# Fitting a nanobody to a phage tail assembly chaperone

The starting design is a nanobody that sits across two helical stretches and a neighbouring loop of its target, phage tail assembly chaperone G from Macrococcus.

Target sequence: MRKINLITDLEKGTKKEFTSSFTKGSLAMRALKIGKAFEDMPEGVTPDIELIDELADVVAESYNGQFTKEEMLDGIDAPELFEILMEQLQSIFAKKEVSDTTKDFLDKKNK

Starting nanobody: QVKLQESGGGLVQPGGSLRLSCASSVPISIIIRMGWYRQAPGKQRELVAGINIFGTTNYADSVKGRFTISRDDAKNTVFLQMNSLTTEDTAVYYCNASVFEGGKPMYYWGQGTQVTVSS

Backbone model:
């Protein structure tokens, strides 16, 4: 299950965790194209703003309407933005933990 | 600054196996790609194997079927399993990473680990 933590109220410092358990195949294909574009980029070349914007679109859409792209971008401190977006991109293809159900079972057993 | 540290090199007989490791000082989940290059004395450095952010692999023709690259994000480490080694595999093996840093890809290299295939 994929997770992202966003600041939802900067003045109060409020953070909220959002989760995603399903990503559309069409979105995954867009993620592959973005990853290929970064992989092919020469050392030291700054990505076009359009590529960065598409990355942000894909990441935001992968949370299925729980927030807008603008809310996501405003919820991440600027020095951390690219690291978080790249981690989120990679996570689209991460194998689900075998044990979401197994972890839940073990947690209930310990009650 | 990203640091890469190779290990697992050594002396091995023809037909033998070695497993190289490349430990990263940063999470490999944010690395665009990592790879292994090798350089024999008097030769140019050549790509051996690569693995991208999604786990997709690529190999030099000379090592296909014998070498396997893999990643372990929990250990921040990339591995190269080398089987059926020949004397032509003798080289210094270097880990390389492409990391998105300061808004652009930056390349980093390890210091290298020696692999020697000899009777």
């Amino acid at each position: 299950m994929r997770k992202i933590n966003l600041i939802t109220d900067l003045e109060k410092g409020t953070k909220k965790e959002f989760t995603s358990s399903f990503t559309k195949g069409s979105l995954a294909m867009r993620a592959l194209k973005i990853g290929k574009a970064f992989e092919d980029m020469p050392e030291g070349v700054t990505p076009d703003i359009e590529l960065i914007d598409e990355l942000a679109d894909v990441v935001a859409e992968s949370y299925n309407g729980q927030f807008t792209k603008e809310e996501m971008l405003d919820g991440i401190d600027a020095p951390e933005l690219f690291e978080i977006l790249m981690e989120q991109l990679q996570s689209i293809f991460a194998k689900k933990e075998v044990s979401d159900t197994t972890k839940d079972f073990l947690d209930k057993k310990n009650k | 600054q990203v640091k890469l540290q190779e290990s697992g090199g050594g002396l091995v007989q023809p037909g033998g196996s070695l497993r190289l490791s490349c430990a990263s000082s940063v999470p490999i989940s944010i690395i665009i790609r990592m790879g292994w290059y090798r350089q024999a004395p008097g030769k140019q450095r050549e790509l051996v194997a690569g693995i991208n952010i999604f786990g997709t692999t690529n190999y030099a023709d000379s090592v296909k079927g014998r070498f396997t690259i893999s990643r372990d994000d929990a250990k921040n480490t990339v591995f190269l399993q080398m089987n059926s080694l020949t004397t032509e595999d003798t080289a210094v093996y270097y880990c390389n990473a492409s990391v998105f840093e300061g808004g652009k890809p930056m390349y980093y290299w390890g210091q290298g680990t020696q692999v020697t295939v000899s009777s």

Numbering runs sequentially along each chain, without an antibody scheme. In CDR1, I30 rests on target E83 and E87, and I32 on target F38 and E39. CDR2 places F54 between the helices, while CDR3 follows the target loop from M41 to P47. All structures and binding effects here come from computation, not experiment.

## The helical groove and the neighbouring loop

Q: What does F54L+Y107I do to the starting design?

A: This variant is expected to be a weaker binder. Originally, F54 fills a groove lined by target A31, L32, G35, L89, Q90 and F93, and Y107 in CDR3 lies against target E43. Leucine may fill the groove less well, but the variant cannot be placed reliably on the target, so its contacts are unknown.

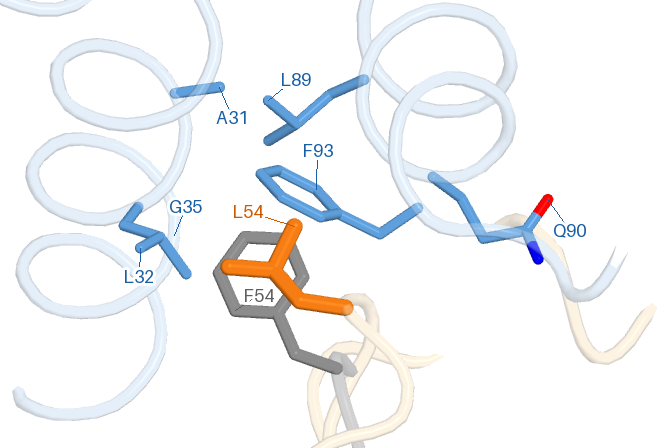
F54L beside target A31, L32, G35, L89, Q90 and F93, with the old side chain gray, the new one orange and the target's residues blue. These views use one predicted model apiece and draw its polar contacts as dashes; the description keeps to bonds found in a majority of the models.

Q: How does S98K+P105V fare in CDR3?

A: The pair is predicted to be beneficial, and this variant becomes the parent sequence. Where S98 has no lasting contact, K98 hydrogen-bonds to the backbone of target F38, E39 and M41. Lysine suits such a helix end, where carbonyls tend to be exposed. V105 keeps proline's contact with target M41 and backbone bond to G44, and adds a backbone bond to V45, plausibly through the NH that proline lacks. Either gain may offset the hydrogen bonds lost by binder R33 and Y107.

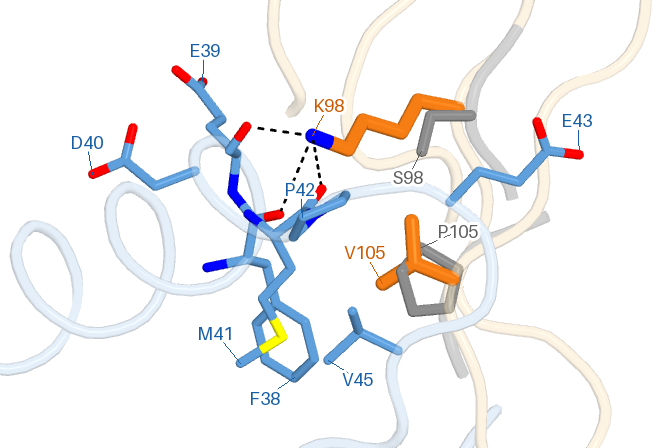
S98K+P105V with target F38 through E43 and V45.

Q: What about I53V+V105L?

A: A much weaker binder is expected. In CDR2, V53 touches target Q90 as isoleucine does, and L105 preserves valine's hold on the loop. Binder S29 loses target Q90 and binder F100 loses target I52, but these shifts hardly explain so large a drop.

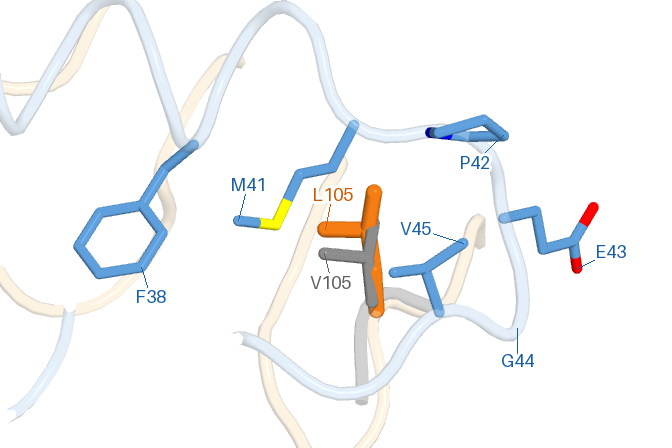
V105L alongside target F38 and loop residues M41 through V45.

Q: What follows from S29T+G103A?

A: This variant is expected to be a stronger binder and is carried forward. T29 in CDR1 keeps serine's contact with target Q90. In CDR3, glycine's backbone bond to target T46 gives way to alanine's contact with target F82. A methyl against an aromatic ring may help, though the substitutions are not tested separately.

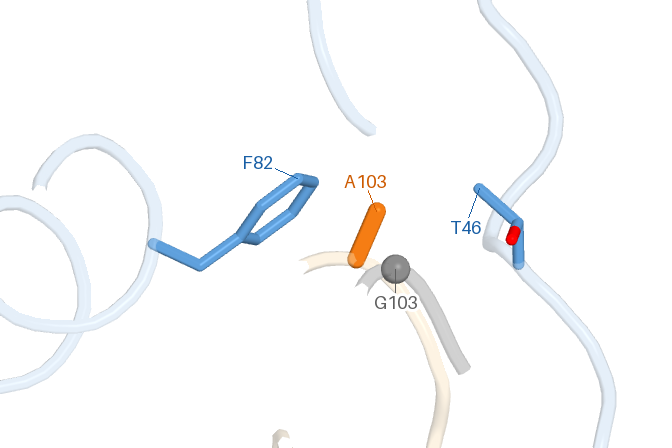
G103A near target T46 and F82.

Q: How does F54L+V105R compare with this parent sequence?

A: It is predicted to be strongly deleterious. No dependable binding arrangement emerges, so any explanation is tentative. The variant removes the ring from the groove and puts a charge where V105 meets target M41, P42 and E43, possibly disturbing nonpolar packing at both sites.

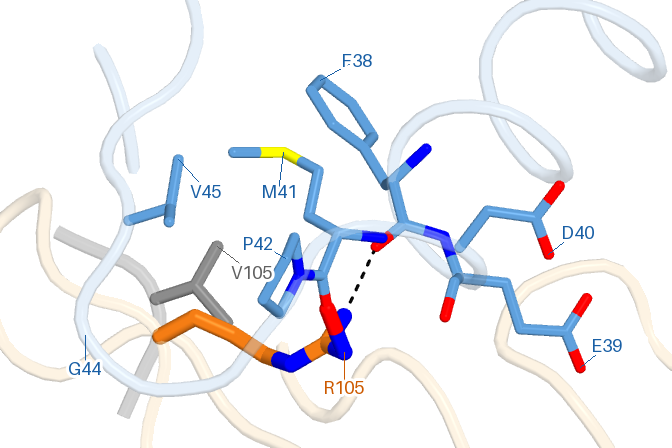
V105R with target F38 through P42, G44 and V45.

## The helix end and the surface around target F82

Q: What is the effect of K98R+F100I?

A: The result is expected to be a weaker binder. Arginine retains lysine's bond to the backbone of target E39 but loses those to F38 and M41, suggesting that charge alone is not enough. Further along CDR3, I100 still meets target F38 and F82 but gives up phenylalanine's contacts with P47 and M86.

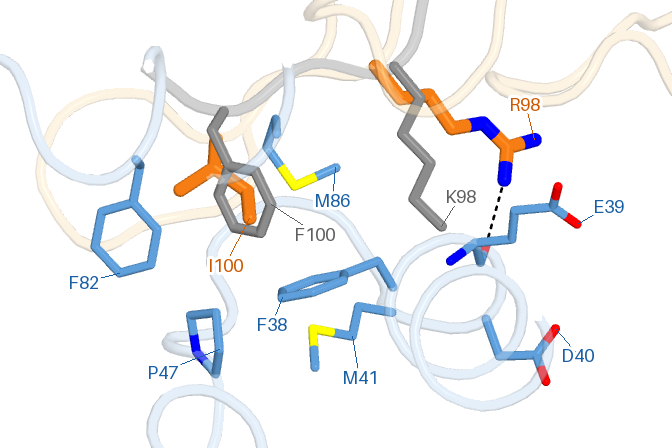
K98R+F100I among target F38, E39, M41, P47, F82 and M86.

Q: How does CDR3 respond to F100P+A103P?

A: The prolines are predicted to be highly deleterious together. P100 keeps target F82 and M86 but loses F38 and P47, while P103 only grazes target F82, on which alanine rests. Binder I53 gains target M86, yet the rigid prolines may distort CDR3.

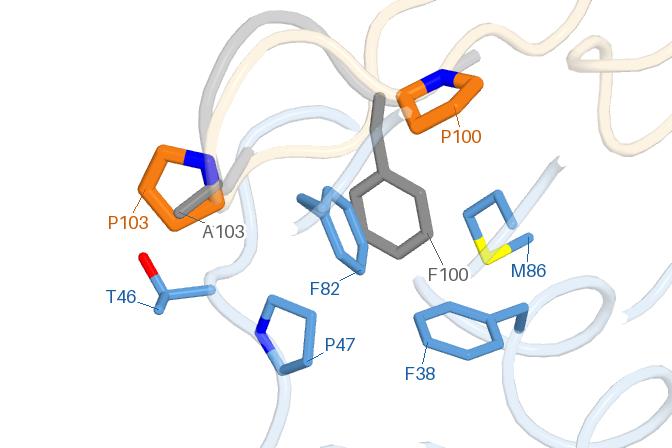
F100P+A103P beside target F38, T46, P47, F82 and M86.

Q: And T29L+I30R in CDR1?

A: Weaker binding is predicted. R30 turns isoleucine's contact with target E83 into a salt bridge, but L29 retains little of threonine's contact with target Q90, and binder A103 leaves target F82. Surface salt bridges compete with water, so this one may not repay the lost packing.

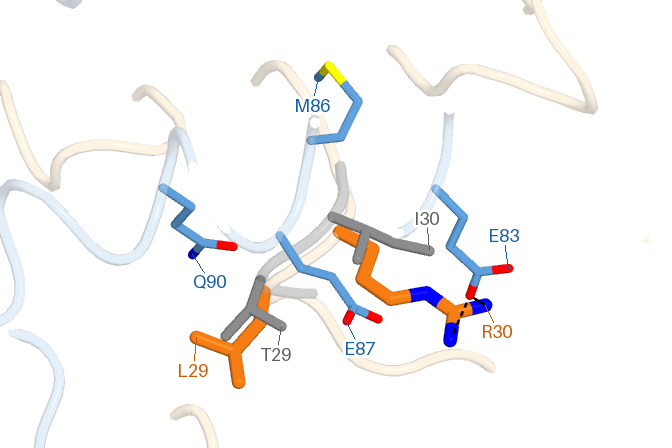
T29L+I30R facing target E83, M86, E87 and Q90.

## Along the target loop

Q: What does V105L+Y107F change?

A: It is predicted to be neutral, so the parent sequence stays. L105 keeps target M41 and the backbone bonds but loses target P42 and E43. F107 lies on target E43 as tyrosine does and adds a hydrogen bond from its own backbone, suggesting that the hydroxyl is dispensable. Leucine's acceptability here hints that I53V contributes to the earlier large drop, although the backgrounds differ.

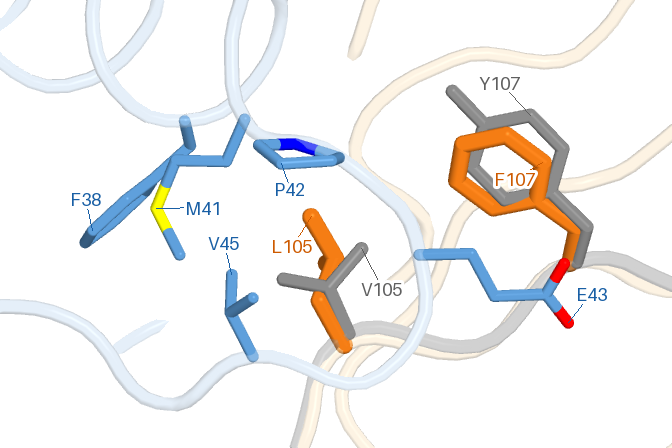
V105L+Y107F with target F38, M41, P42, E43 and V45.

Q: What about V105I+Y107L at the same positions?

A: This variant is expected to be a stronger binder and becomes the parent sequence. I105 trades target P42 and E43 for F38, keeping M41 and the backbone bonds. Branched near the backbone like valine but longer, isoleucine may preserve the local shape while reaching a hydrophobic neighbour. L107 takes over tyrosine's contact with target E43, and binder N52 and I53 settle against target E39 and M86, respectively. Neither substitution can take sole credit.

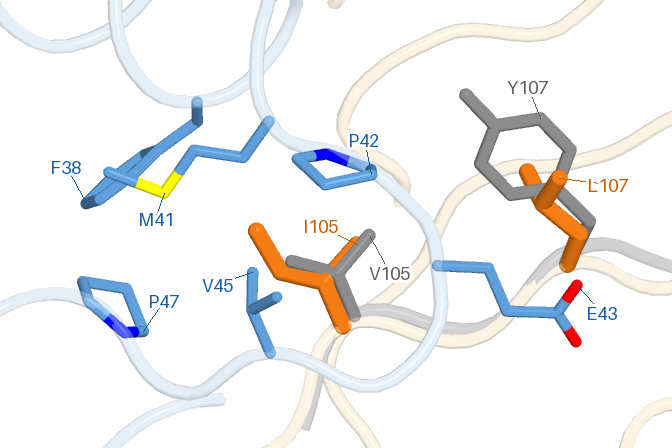
V105I+Y107L with target F38, M41, P42, E43, V45 and P47.

Q: What happens when T29S+I105P restores two starting residues?

A: The reversal is predicted to be strongly deleterious. P105 loses target F38 and the backbone bond to V45, consistent with a need for a backbone NH here. S29 merely brushes target Q90, and binder A103 loses a backbone bond to target T46 that is present in the parent sequence.

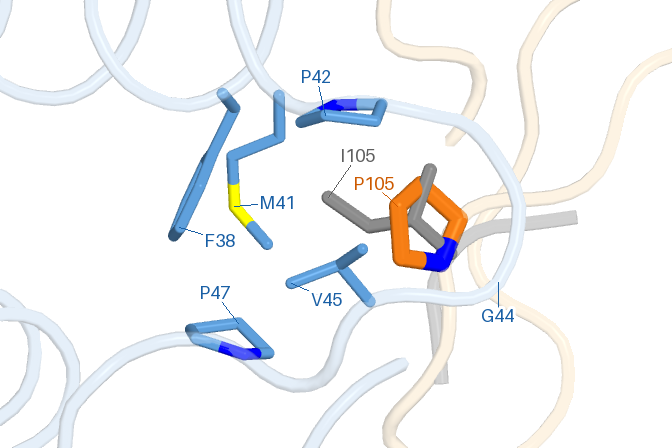
I105P near target F38, M41, G44 and V45.

Q: How does K98W+I105Y fare?

A: It is expected to be a weaker binder. Y105 maintains isoleucine's contacts and adds a hydrogen bond to the backbone of target F38. W98, however, leans on target E43 in place of lysine's bonds to the backbone of E39 and M41. That loss may outweigh the gains, which include a salt bridge from binder R33 to target E39.

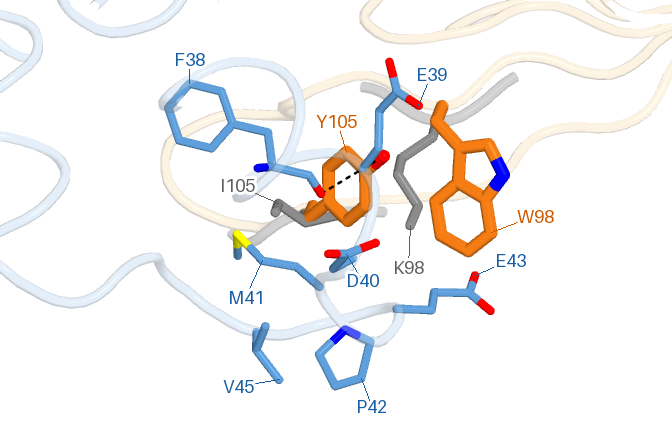
K98W+I105Y beside target F38 through E43 and V45.

## The groove and the patch between target F38 and F82

Q: What does F54W+G102S do?

A: The pair is predicted to be deleterious. W54 meets the same groove residues as phenylalanine and adds hydrogen bonds to the backbone of target L89 and Q90. S102 in CDR3 loses glycine's faint touch on target F82, and binder I53 leaves target M86. The contacts do not settle the cause: the larger ring may fit awkwardly, or CDR3 may need glycine's flexibility.

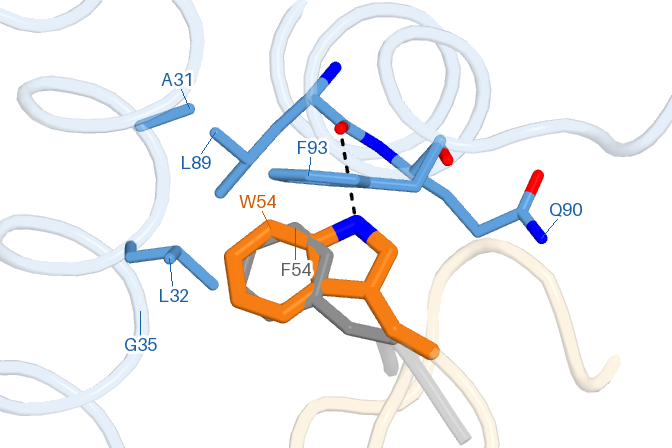
F54W among target A31, L32, G35, L89, Q90 and F93.

Q: What comes of F100V+G102L?

A: A weaker binder is expected. The smaller V100 reaches target F38 and F82 but no longer P47 or M86, and L102 finds no consistent partner. Reduced packing, the loss of glycine or both could be responsible.

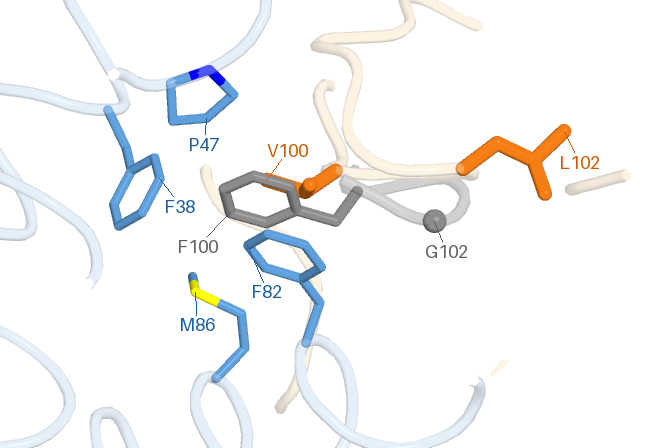
F100V+G102L near target F38, P47, F82 and M86.

Q: And F100Y+G102S?

A: This combination is predicted to be deleterious. Y100 keeps target F38, P47 and F82 while exchanging M86 for I52. Binder I53 and A103 lose target M86 and F82, respectively. The added hydroxyl may shift the fit, though G102S could equally be the cause.

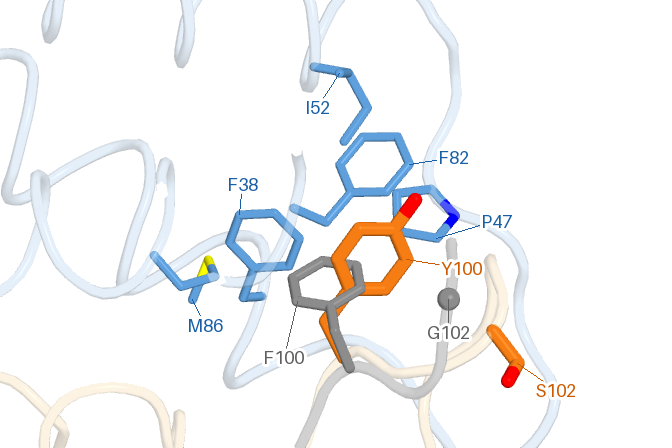
F100Y+G102S with target F38, P47, I52, F82 and M86.

Q: How does F100I+L107I compare?

A: It is predicted to be neutral and is not carried forward. I100 loses target P47 but holds F38, F82 and M86, while I107 touches target E43 as leucine does. Binder R33 gains a salt bridge to target E39. A ring at position 100 thus seems optional, which casts suspicion on K98R in the earlier K98R+F100I variant.

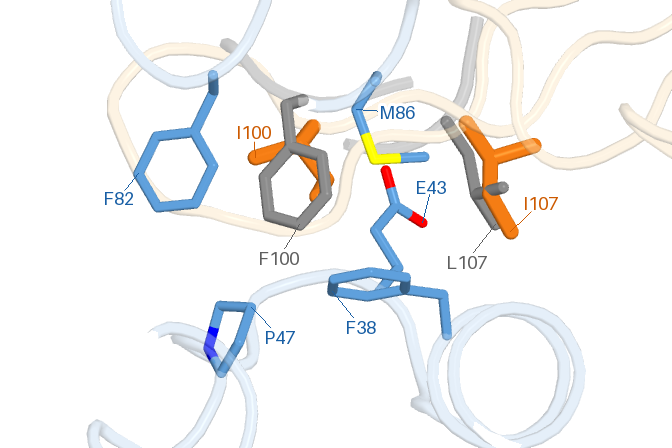
F100I+L107I beside target F38, E43, P47, F82 and M86.

## The whole interface

The best design carries S29T+S98K+G103A+P105I+Y107L. It is expected to be a much stronger binder than the start, and its interface is modelled with confidence.

Final nanobody: QVKLQESGGGLVQPGGSLRLSCASSVPITIIIRMGWYRQAPGKQRELVAGINIFGTTNYADSVKGRFTISRDDAKNTVFLQMNSLTTEDTAVYYCNAKVFEGAKIMLYWGQGTQVTVSS

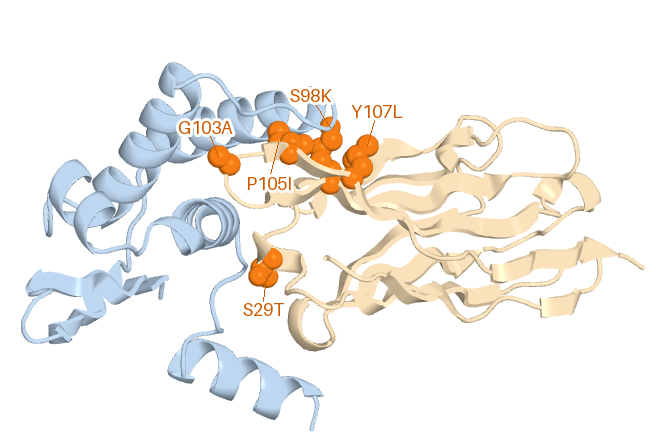
The final complex, with the target pale blue, the binder pale orange and the side chains that differ from the start as orange spheres.

Because the substitutions come in pairs, preferences at single positions are inferences. The predictions favor a binder that combines hydrophobic packing with hydrogen bonds to the target's backbone. On the helices, that means phenylalanine at binder position 54 to fill the groove, supported by I53, I30 and T29. Position 100 suits a hydrophobic side chain spanning target F38, F82 and M86, with a small alanine nearby at 103.

At the helix end and loop, the predictions favor lysine at binder position 98 to bond with the target's backbone. They also favor isoleucine at 105, which covers target F38 and M41 while its backbone pairs with G44 and V45. Binder position 107 is more permissive, accepting aromatic or aliphatic side chains against target E43.

The changes to avoid are those found in variants predicted to be weaker: proline at binder positions 100, 103 or 105, arginine at 105, and replacements for F54, K98 or G102. An extra hydrogen bond or salt bridge does not by itself ensure a predicted gain.